This nanobody is modelled against a pectate lyase superfamily domain-containing protein from Asparagus officinalis. Every claim about binding here is computed, structures and outcomes alike; nothing has been measured.

Target sequence: MDPSKFLILSILTLLTHNCSCQSVPSHNEEGHRVVSVDDHFAKGDGATDDSKAFKKAWKETCSSSVSAVLVVPKRRRYLLEQLNFTGPCKSPVTFLIKGTLAAPLNRSEWNDKNRRLWIVFDSVRNLVVKGGGTINGNGHIWWQNSCKRNKTLPCIGAPTALTFVSCNYLRVKNLRIKDSQQFHVVVKDSREVKLSKLFIHAPEKSPNTDGIHLDHASNVVIRNCEIRTGDDCISIWTGSKNVRVHKIFCRNLETWMDPFVTQ

Starting nanobody: QVKLEESGGGLVQAGGSLRLSCAASGSISSITDMGWFRQAPGKEREFVADIHLEVGFKYYADSVKGRFTIYRDNYKNTVYLQMNSLKPEDTAVYYCNAEDVDRWKDYWGQGTQVTVSS

Computed backbone of the complex, before any changes:
């Protein structure tokens, strides 16, 4: 056998194997299903009720058999009524809020059944909520009519802007959450929670605008947040445990907190 | 520190095409989005397009949708804006923007002039 022919045959075999590898992996490198609320005909004009579009986008995202990202596009304002984003989801979900979610401007637009909650995530494991966007509670319509400020008014509880219930392995980061109707963020009945890089702002005289409220939450880290509201920065209920707080600027606690405040 | 280097501007006839590029360098690991804004004389800077670097989601201003395409080059941390069917009202200084959500900062390039003549 000619040694040169043997060498040529070996090189040809190697080249054909390399060509096969190149054609397979390049088509799906992202590894995520991507769903935009605009694909479900959200208007993003700050005036049209986009709740139905968000419900449809959530259903698609939460039912994905692979990790999925729900995108709220930047530079648009989405008017939302009370909404529940309910699990369990089939795979991990990222809710990527780049734009603005805005609450209704009239109290009469609120649903009779759940006027205490605006945006709710319920029973969603491995949820990530992020994106640098804004959640605007338009809380002034509730503050000026609060029975705490005017004792002649009926005591009707204002909604919490953002609630996570039974959301284990939760990460919430890089959001502006402003002018909540009552509490800005509530984490309830959840474990393994990380909250970071949140800007939580409301006027100093806004009533009951707690920044972050923990209720039966365990193994919680809160870090790198700025909380400037009209009430408690972080309120920890007795059913919560193993809470670590650091690098927090907090108007109502007089100074920023570094190192850990609670454990 | 993030440095953005733009290129590809120039003079072009109406209906023509240009491709802008922006290369990011420095401490870029936390940059989440890159894109383009533009500013015409006497007007405020306005958004044109951006791309989310991890997810690949692209977003366009209504005025350029269907005519402009944003895309990235994974090898060079470079973002491109392909501008087709250019109109005189597209005349502006185009600025590359990078968003660092972790630091709550935006970074800007120096700008590149695009002039569309009739």
């Amino acid at each position: 056998m000619d040694p040169s022919k043997f060498l040529i045959l070996s090189i040809l075999t190697l080249l054909t194997h390399n060509c096969s590898c190149q054609s397979v992996p390049s088509h799906n490198e992202e590894g995520h299903r991507v769903v935009s609320v605009d694909d479900h005909f959200a208007k993003g004009d700050g005036a049209t009720d986009d709740s139905k579009a968000f419900k449809k986008a959530w259903k698609e995202t939460c039912s994905s058999s692979v990790s999925a990202v729900l995108v709220v596009p930047k530079r648009r304002r989405y008017l939302l009524e009370q909404l529940n984003f309910t699990g369990p989801c089939k795979s991990p979900v990222t809710f990527l809020i780049k734009g603005t979610l805005a609450a209704p401007l009239n109290r009469s637009e609120w649903n009779d059944k759940n006027r205490r909650l605006w945006i709710v995530f319920d029973s969603v494991r491995n949820l990530v909520v992020k994106g640098g966007g804004t959640i605007n509670g338009n809380g002034h319509i509730w503050w000026q009519n609060s029975c705490k400020r005017n004792k002649t008014l009926p005591c009707i509880g204002a909604p919490t802007a953002l609630t996570f219930v039974s959301c284990n392995y939760l990460r919430v980061k890089n959001l502006r959450i402003k002018d909540s109707q009552q509490f800005h963020v509530v984490v309830k009945d959840s474990r393994e929670v990380k909250l970071s890089k949140l800007f939580i702002h409301a006027p100093e005289k806004s009533p009951n605008t707690d920044g972050i409220h923990l209720d039966h939450a365990s193994n919680v880290v809160i870090r790198n947040c700025e909380i400037r509201t009209g009430d408690d920065c972080i309120s920890i209920w007795t059913g919560s445990k193993n809470v670590r707080v650091h690098k927090i600027f907090c108007r109502n606690l007089e100074t920023w907190m570094d190192p850990f405040v609670t454990q | 520190q993030v440095k953005l280097e733009e290129s590809g501007g120039g003079l072009v006839q109406a209906g023509g095409s240009l491709r802008l590029s922006c290369a990011a360098s420095g401490s870029i690991s936390s940059i989440t989005d890159m894109g383009w804004f533009r500013q015409a004389p006497g007007k405020e800077r306005e958004f044109v397009a951006d791309i989310h670097l991890e997810v690949g989601f692209k977003y366009y201003a209504d005025s350029v949708k269907g005519r402009f395409t944003i895309y990235r080059d994974n090898y060079k941390n470079t973002v491109y804006l392909q501008m087709n069917s250019l109109k005189p009202e597209d005349t502006a200084v185009y600025y590359c923007n990078a968003e660092d959500v972790d630091r709550w900062k935006d970074y800007w390039g120096q700008g590149t002039q695009v002039t569309v003549s009739s």

Residues are numbered sequentially along each chain. In its modelled pose, the starting binder sets a row of acidic side chains against a strongly basic face of the target. Binder D33, in CDR1, forms a salt bridge with target K98. In CDR2, D50 pairs with target R75 and E54 with target K130; in CDR3, E99 pairs with target K74 and D102 with target K197. Between these charges lie nonpolar contacts: CDR2 residues V55 and F57 rest against target strand residues that include V34, V69 and V71, while W104 in CDR3 sits among target G132, N174, L175, R176 and F199. Binder framework residues F37 and F47 both lean on target R75.

Each trial edits the reference, which is the best design so far. An edit set joins the reference only if it is predicted to improve it.

Trial 1. Would D50E/Y59H, both in CDR2, strengthen how the binder grips the target?

Prediction: No, binding stays roughly where it was, and the reference is unchanged. D50 pairs with target R75; E50 keeps that salt bridge and adds one with target K98. Y59 rests on target P73 and R76, whereas H59 makes only faint contact there. Glutamate's retained negative charge probably helps preserve the grip, but with two edits together their separate effects can't be told apart.

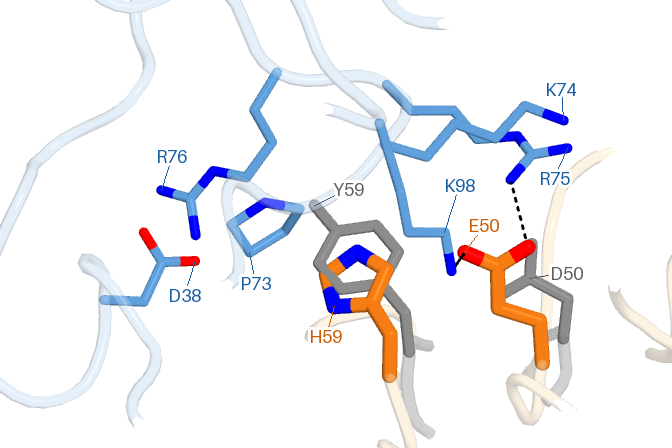
Close-up of D50E/Y59H, with the old side chains in gray, the new ones in orange and target residues, including P73, K74, R75, R76 and K98, in blue. Dashes in these pictures mark polar contacts in a single prediction; only those that persist from model to model count as bonds in the text.

Trial 2. Does E99S, in CDR3, undermine what the reference already does well against the target?

Prediction: Yes, it undermines it, and the reference stands. E99 forms a salt bridge with target K74. With S99, the modelling doesn't settle on a reliable placement, so there are no new contacts to compare. A likely reason for the drop is that serine carries no charge to pair with the lysine.

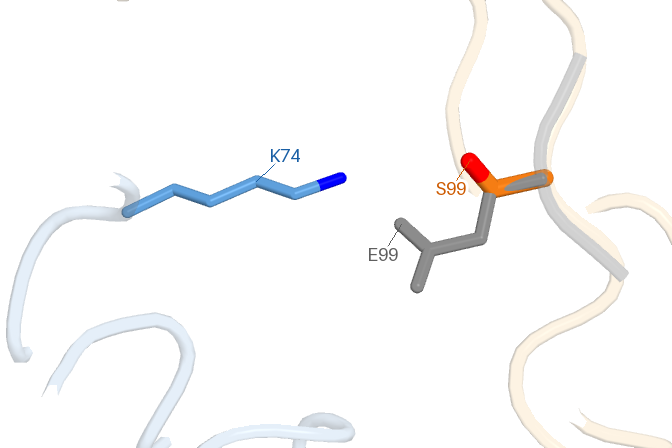
Close-up of E99S, with the variant laid onto the earlier design's pose and target K74 shown.

Trial 3. Should D50I/V55K, both in CDR2, be avoided?

Prediction: Yes, binding drops, and neither edit is kept. D50 holds target R75 through a salt bridge, and V55 sits against target V34 and V69. The variant has no dependable modelled pose. The pair removes a negative charge facing an arginine and puts a positive charge beside two valines; either change could plausibly hurt, and this trial can't say which matters more.

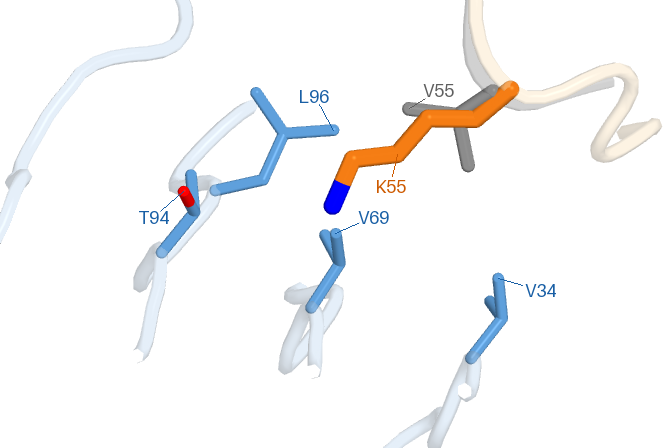
Close-up of V55K, with the variant laid onto the earlier design's pose and target V34, V69, T94 and L96 shown.

Trial 4. Would W104G, in CDR3, strengthen how the binder grips the target?

Prediction: No, it weakens the grip, and W104 remains in the reference. The tryptophan touches target G132, N174, L175, R176 and F199. Glycine has no side chain with which to replace that broad contact, which probably accounts for the loss, although the variant's own pose is too uncertain to read in detail.

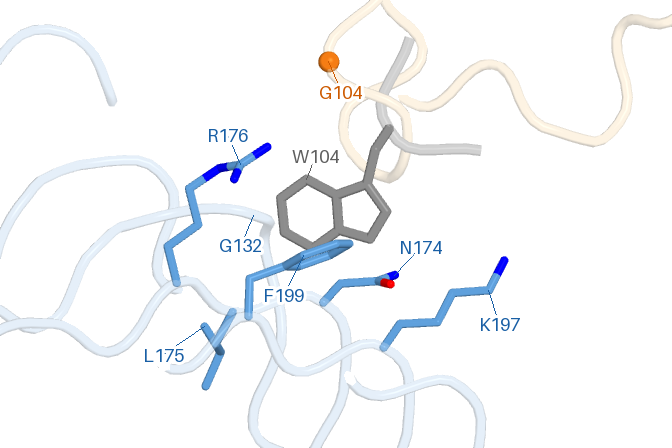
Close-up of W104G, with target G132, N174, L175, R176, K197 and F199 shown.

Trial 5. Does I31E/G56A, one edit in CDR1 and one in CDR2, undermine what the reference already does well against the target?

Prediction: No, it builds on it, and both edits are carried forward. I31 and G56 have no steady contact with the target. E31 reaches target K130, the backbone of target G131, and target N174, while A56 touches target E29. Elsewhere, binder D33 and D50 each gain a salt bridge with target K74, though H52 loses target L96 and W104 loses target L175. An acidic side chain plausibly suits this basic area, but the gain belongs to the pair, not to either edit alone.

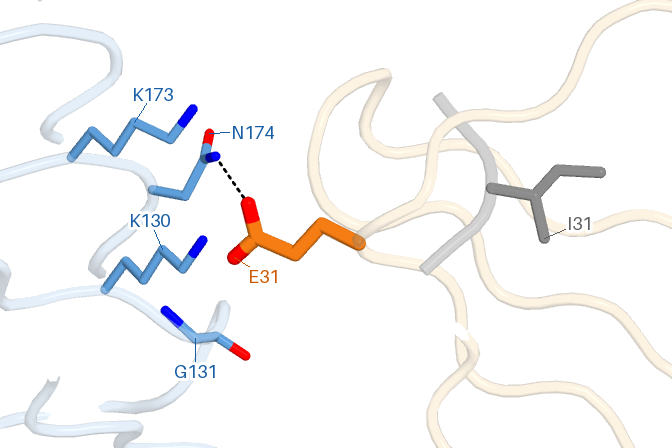
Close-up of I31E, with the old binder laid onto the new pose and target K130, G131, K173 and N174 shown.

Trial 6. Should H52F, in CDR2, be avoided?

Prediction: No, it gives binding a large boost, and F52 joins the reference. H52 makes only slight contact with target L96 and K98. F52 lies against target V71, K74 and K98. The pose shifts as well: binder E31 now forms a salt bridge with target K130, and W104 regains target L175, while V55 loses target V34. One inference is that a nonpolar side chain suits this spot better than the more polar histidine, though the shift may contribute too.

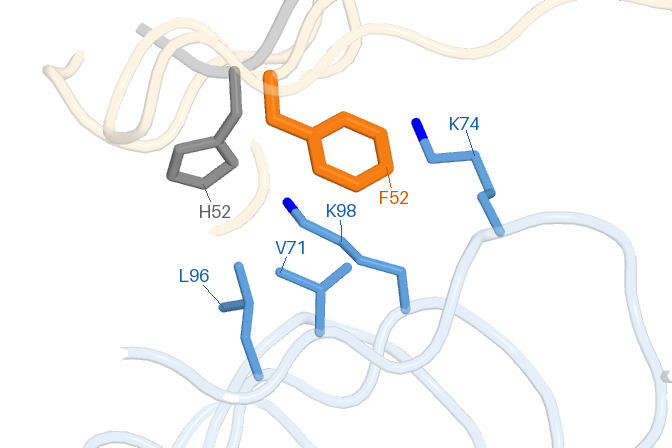
Close-up of H52F, with target V71, K74, L96 and K98 shown.

Trial 7. Would D33S, in CDR1, strengthen how the binder grips the target?

Prediction: No, it weakens the grip by a wide margin, and D33 stays. The aspartate forms salt bridges with target K74 and K98; S33 keeps only a hydrogen bond to K98. The pose moves, and binder D50 also loses its salt bridge with target K74. Losing a negative charge between two lysines is a probable part of the cost.

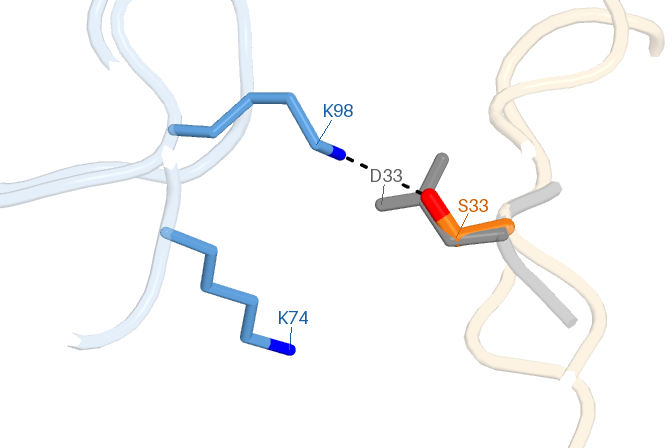
Close-up of D33S, with target K74 and K98 shown.

Trial 8. Does F57Y/R103V, one edit in CDR2 and one in CDR3, undermine what the reference already does well against the target?

Prediction: No, it keeps pace, but without a gain neither edit is adopted. Y57 retains F57's contacts with target S36, V71 and P73 and adds a hydrogen bond to S36. Position 103 has no steady target contact before or after. In the shifted pose, hydrogen bonds from binder D102 and W104 to target N174 disappear, while the backbones of V101 and D102 form new ones to it. Similar packing at 57 may explain the near tie.

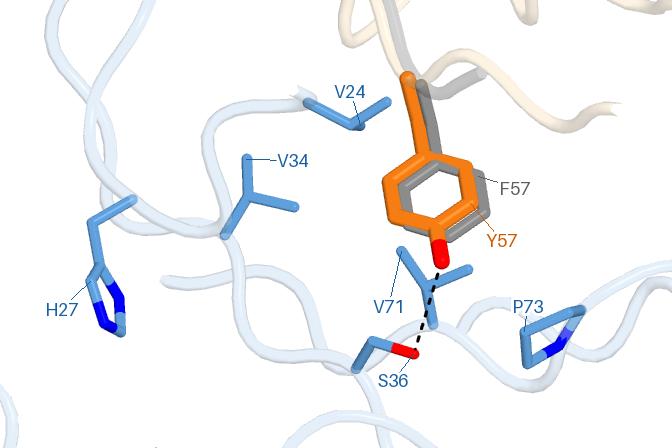
Close-up of F57Y, with target residues including V34, S36, V71 and P73 shown.

Trial 9. Should D33T, in CDR1, be avoided?

Prediction: Yes, binding drops heavily, and the reference stands. D33 has salt bridges with target K74 and K98, while T33 keeps just a hydrogen bond to K98. Binder D50 loses its link to target K74 in the shifted pose, although V55 gains contact with target V34. As threonine is polar but uncharged, a missing charge is again a reasonable inference.

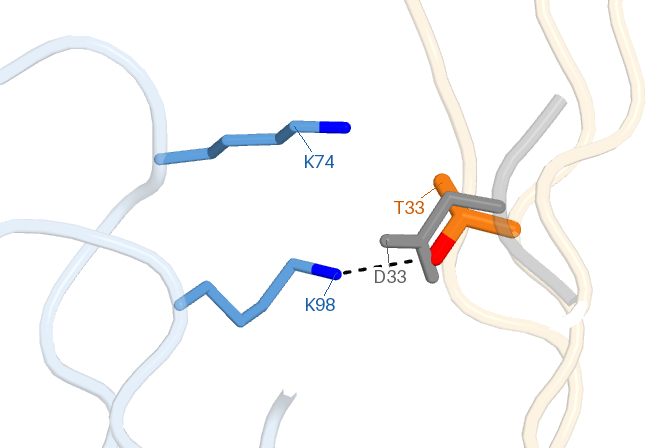
Close-up of D33T, with target K74 and K98 shown.

Trial 10. Would D33E, in CDR1, strengthen how the binder grips the target?

Prediction: No, it weakens the grip severely, and D33 is retained. This is the instructive case at this position, because E33 keeps both salt bridges, with target K74 and K98, and touches both lysines along its length. Contacts at position 33 therefore don't explain the result. Elsewhere, binder D50 loses its salt bridge with target K74. Glutamate is longer than aspartate, so size may matter here as well as charge.

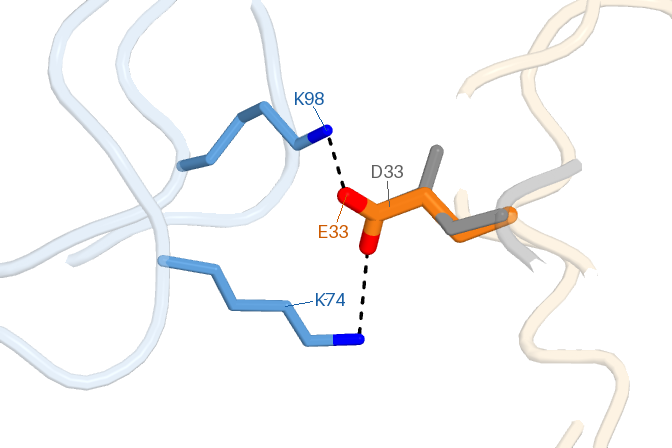
Close-up of D33E, with target K74 and K98 shown.

Trial 11. Does F52V, in CDR2, undermine what the reference already does well against the target?

Prediction: No, it keeps pace, so F52 simply stays in place. F52 touches target V71, K74 and K98, whereas the smaller V52 reaches only K98. In the shifted pose, binder V101 also loses target G131. The lost contacts would suggest a penalty, yet none is predicted. Perhaps being nonpolar matters more here than having an aromatic ring.

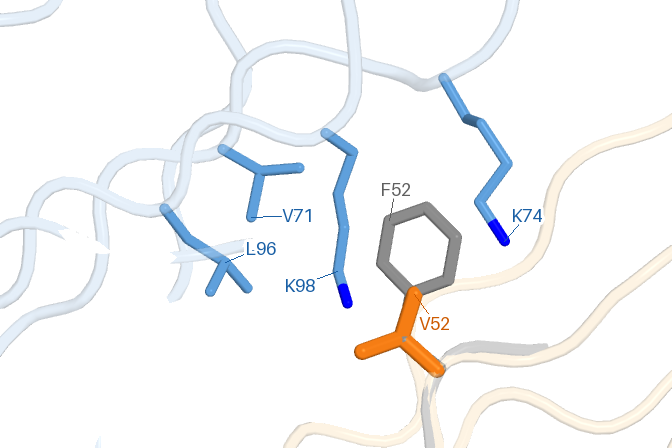
Close-up of F52V, with target V71, K74, L96 and K98 shown.

Trial 12. Should V55T, in CDR2, be avoided?

Prediction: Yes, binding drops, and V55 is kept. Both side chains rest on target V69, but the hydrogen bond from V55's backbone to target N28 is gone. The pose shifts, with binder F52 trading target K74 for target L96. Threonine is close to valine in size but more polar, which may suit this nonpolar surface less well.

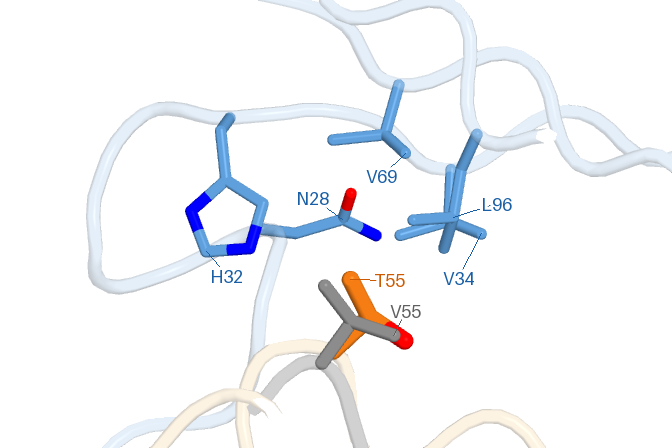
Close-up of V55T, with target N28, H32, V34, V69 and L96 shown.

Trial 13. Would W104D, in CDR3, strengthen how the binder grips the target?

Prediction: No, it weakens the grip, and W104 stays. The tryptophan spreads over target G132, N174, L175, R176 and F199 and hydrogen-bonds to N174. D104 has a salt bridge with target R176 and nothing else. One charge pair probably can't make up for the loss of such a large, mostly nonpolar contact.

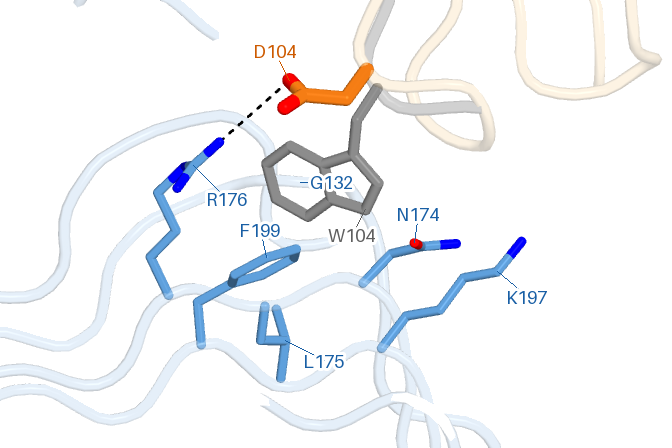
Close-up of W104D, with target G132, N174, L175, R176, K197 and F199 shown.

Trial 14. Does E31I/R103K, one edit in CDR1 and one in CDR3, undermine what the reference already does well against the target?

Prediction: Yes, it undermines it badly, and neither edit is kept. E31 forms salt bridges with target K130 and K173; I31 has no steady contact. Position 103 touches nothing steadily in either version. Binder D33 also loses its salt bridge with target K74, and D50 its one with target R75. Losing the acidic side chain at 31 is the likelier cause, but the edits aren't tested separately.

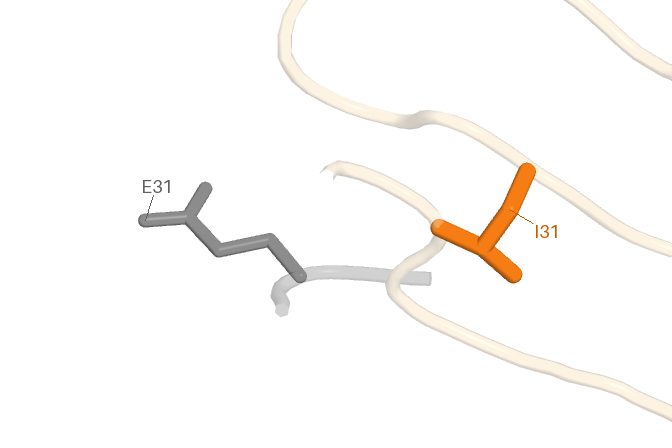
Close-up of E31I, with the old binder laid onto the new pose and no target residue near enough to be drawn.

Trial 15. Should D50W, in CDR2, be avoided?

Prediction: Yes, binding drops sharply, and D50 remains. The aspartate forms salt bridges with target K74 and R75, while W50 only grazes K74. Binder D33 loses its own salt bridge with K74 too. Tryptophan is bulky and uncharged, so it can't replace the charge pairing.

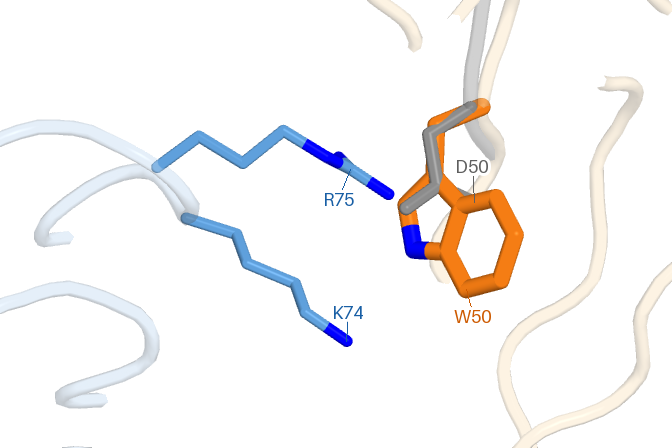
Close-up of D50W, with target K74 and R75 shown.

Trial 16. Would F57L, in CDR2, strengthen how the binder grips the target?

Prediction: Yes, it strengthens binding, and L57 enters the reference. F57 touches target S36, V71 and P73; L57 settles on V34 and V71 instead. In the shifted pose, binder V55 gains target V34 and L96, while D102 and W104 lose hydrogen bonds to target N174. A compact nonpolar side chain may fit better beside these valines, though the contacts alone don't settle it.

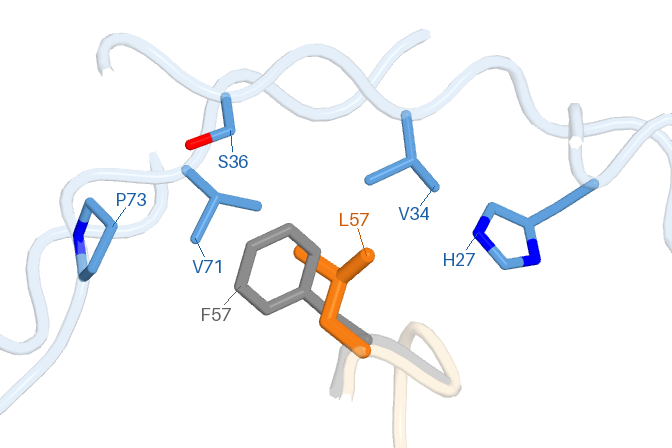
Close-up of F57L, with target H27, V34, S36, V71 and P73 shown.

The best design overall is the starting nanobody with I31E/H52F/G56A/F57L, and it is predicted to bind far better than the start.

Final nanobody: QVKLEESGGGLVQAGGSLRLSCAASGSISSETDMGWFRQAPGKEREFVADIFLEVALKYYADSVKGRFTIYRDNYKNTVYLQMNSLKPEDTAVYYCNAEDVDRWKDYWGQGTQVTVSS

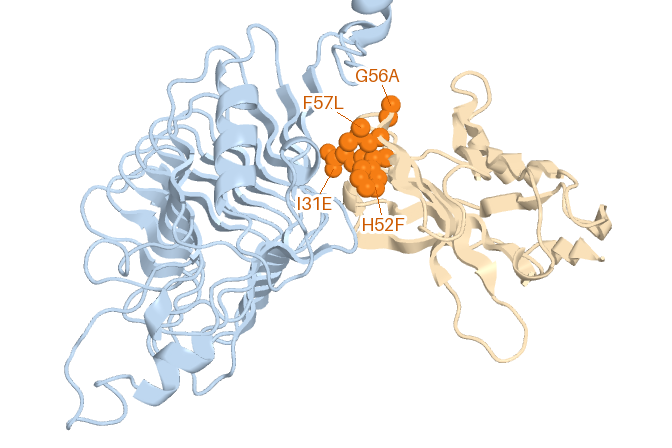
The whole final complex, with the target in pale blue, the binder in pale orange and the side chains that differ from the start as orange spheres.

What does this target want from a binder? The predictions favor acidic side chains facing its lysines and arginines. At 33, aspartate is preferred specifically: serine, threonine and even glutamate all fall far behind. At 50, an acid is favored; glutamate holds level alongside Y59H, while tryptophan is much worse. Glutamate at 99 outperforms serine. Glutamate at 31 looks valuable, though both trials there include a second edit. E54 and D102 also form salt bridges, but they are never varied.

Between the charges, the predictions favor nonpolar side chains. Position 52 accepts phenylalanine or valine over histidine. Position 55 favors valine over threonine, and lysine fares poorly there alongside D50I. Position 57 does best with leucine, while tyrosine merely keeps pace in a joint edit. At 104, tryptophan's broad surface is favored over glycine or aspartate.

What to avoid, then, is removing an acid that faces the basic patch, placing polar or charged groups against the valine-rich strands, or shrinking the tryptophan. D33E adds a caution: keeping a salt bridge in the model doesn't guarantee keeping the predicted affinity.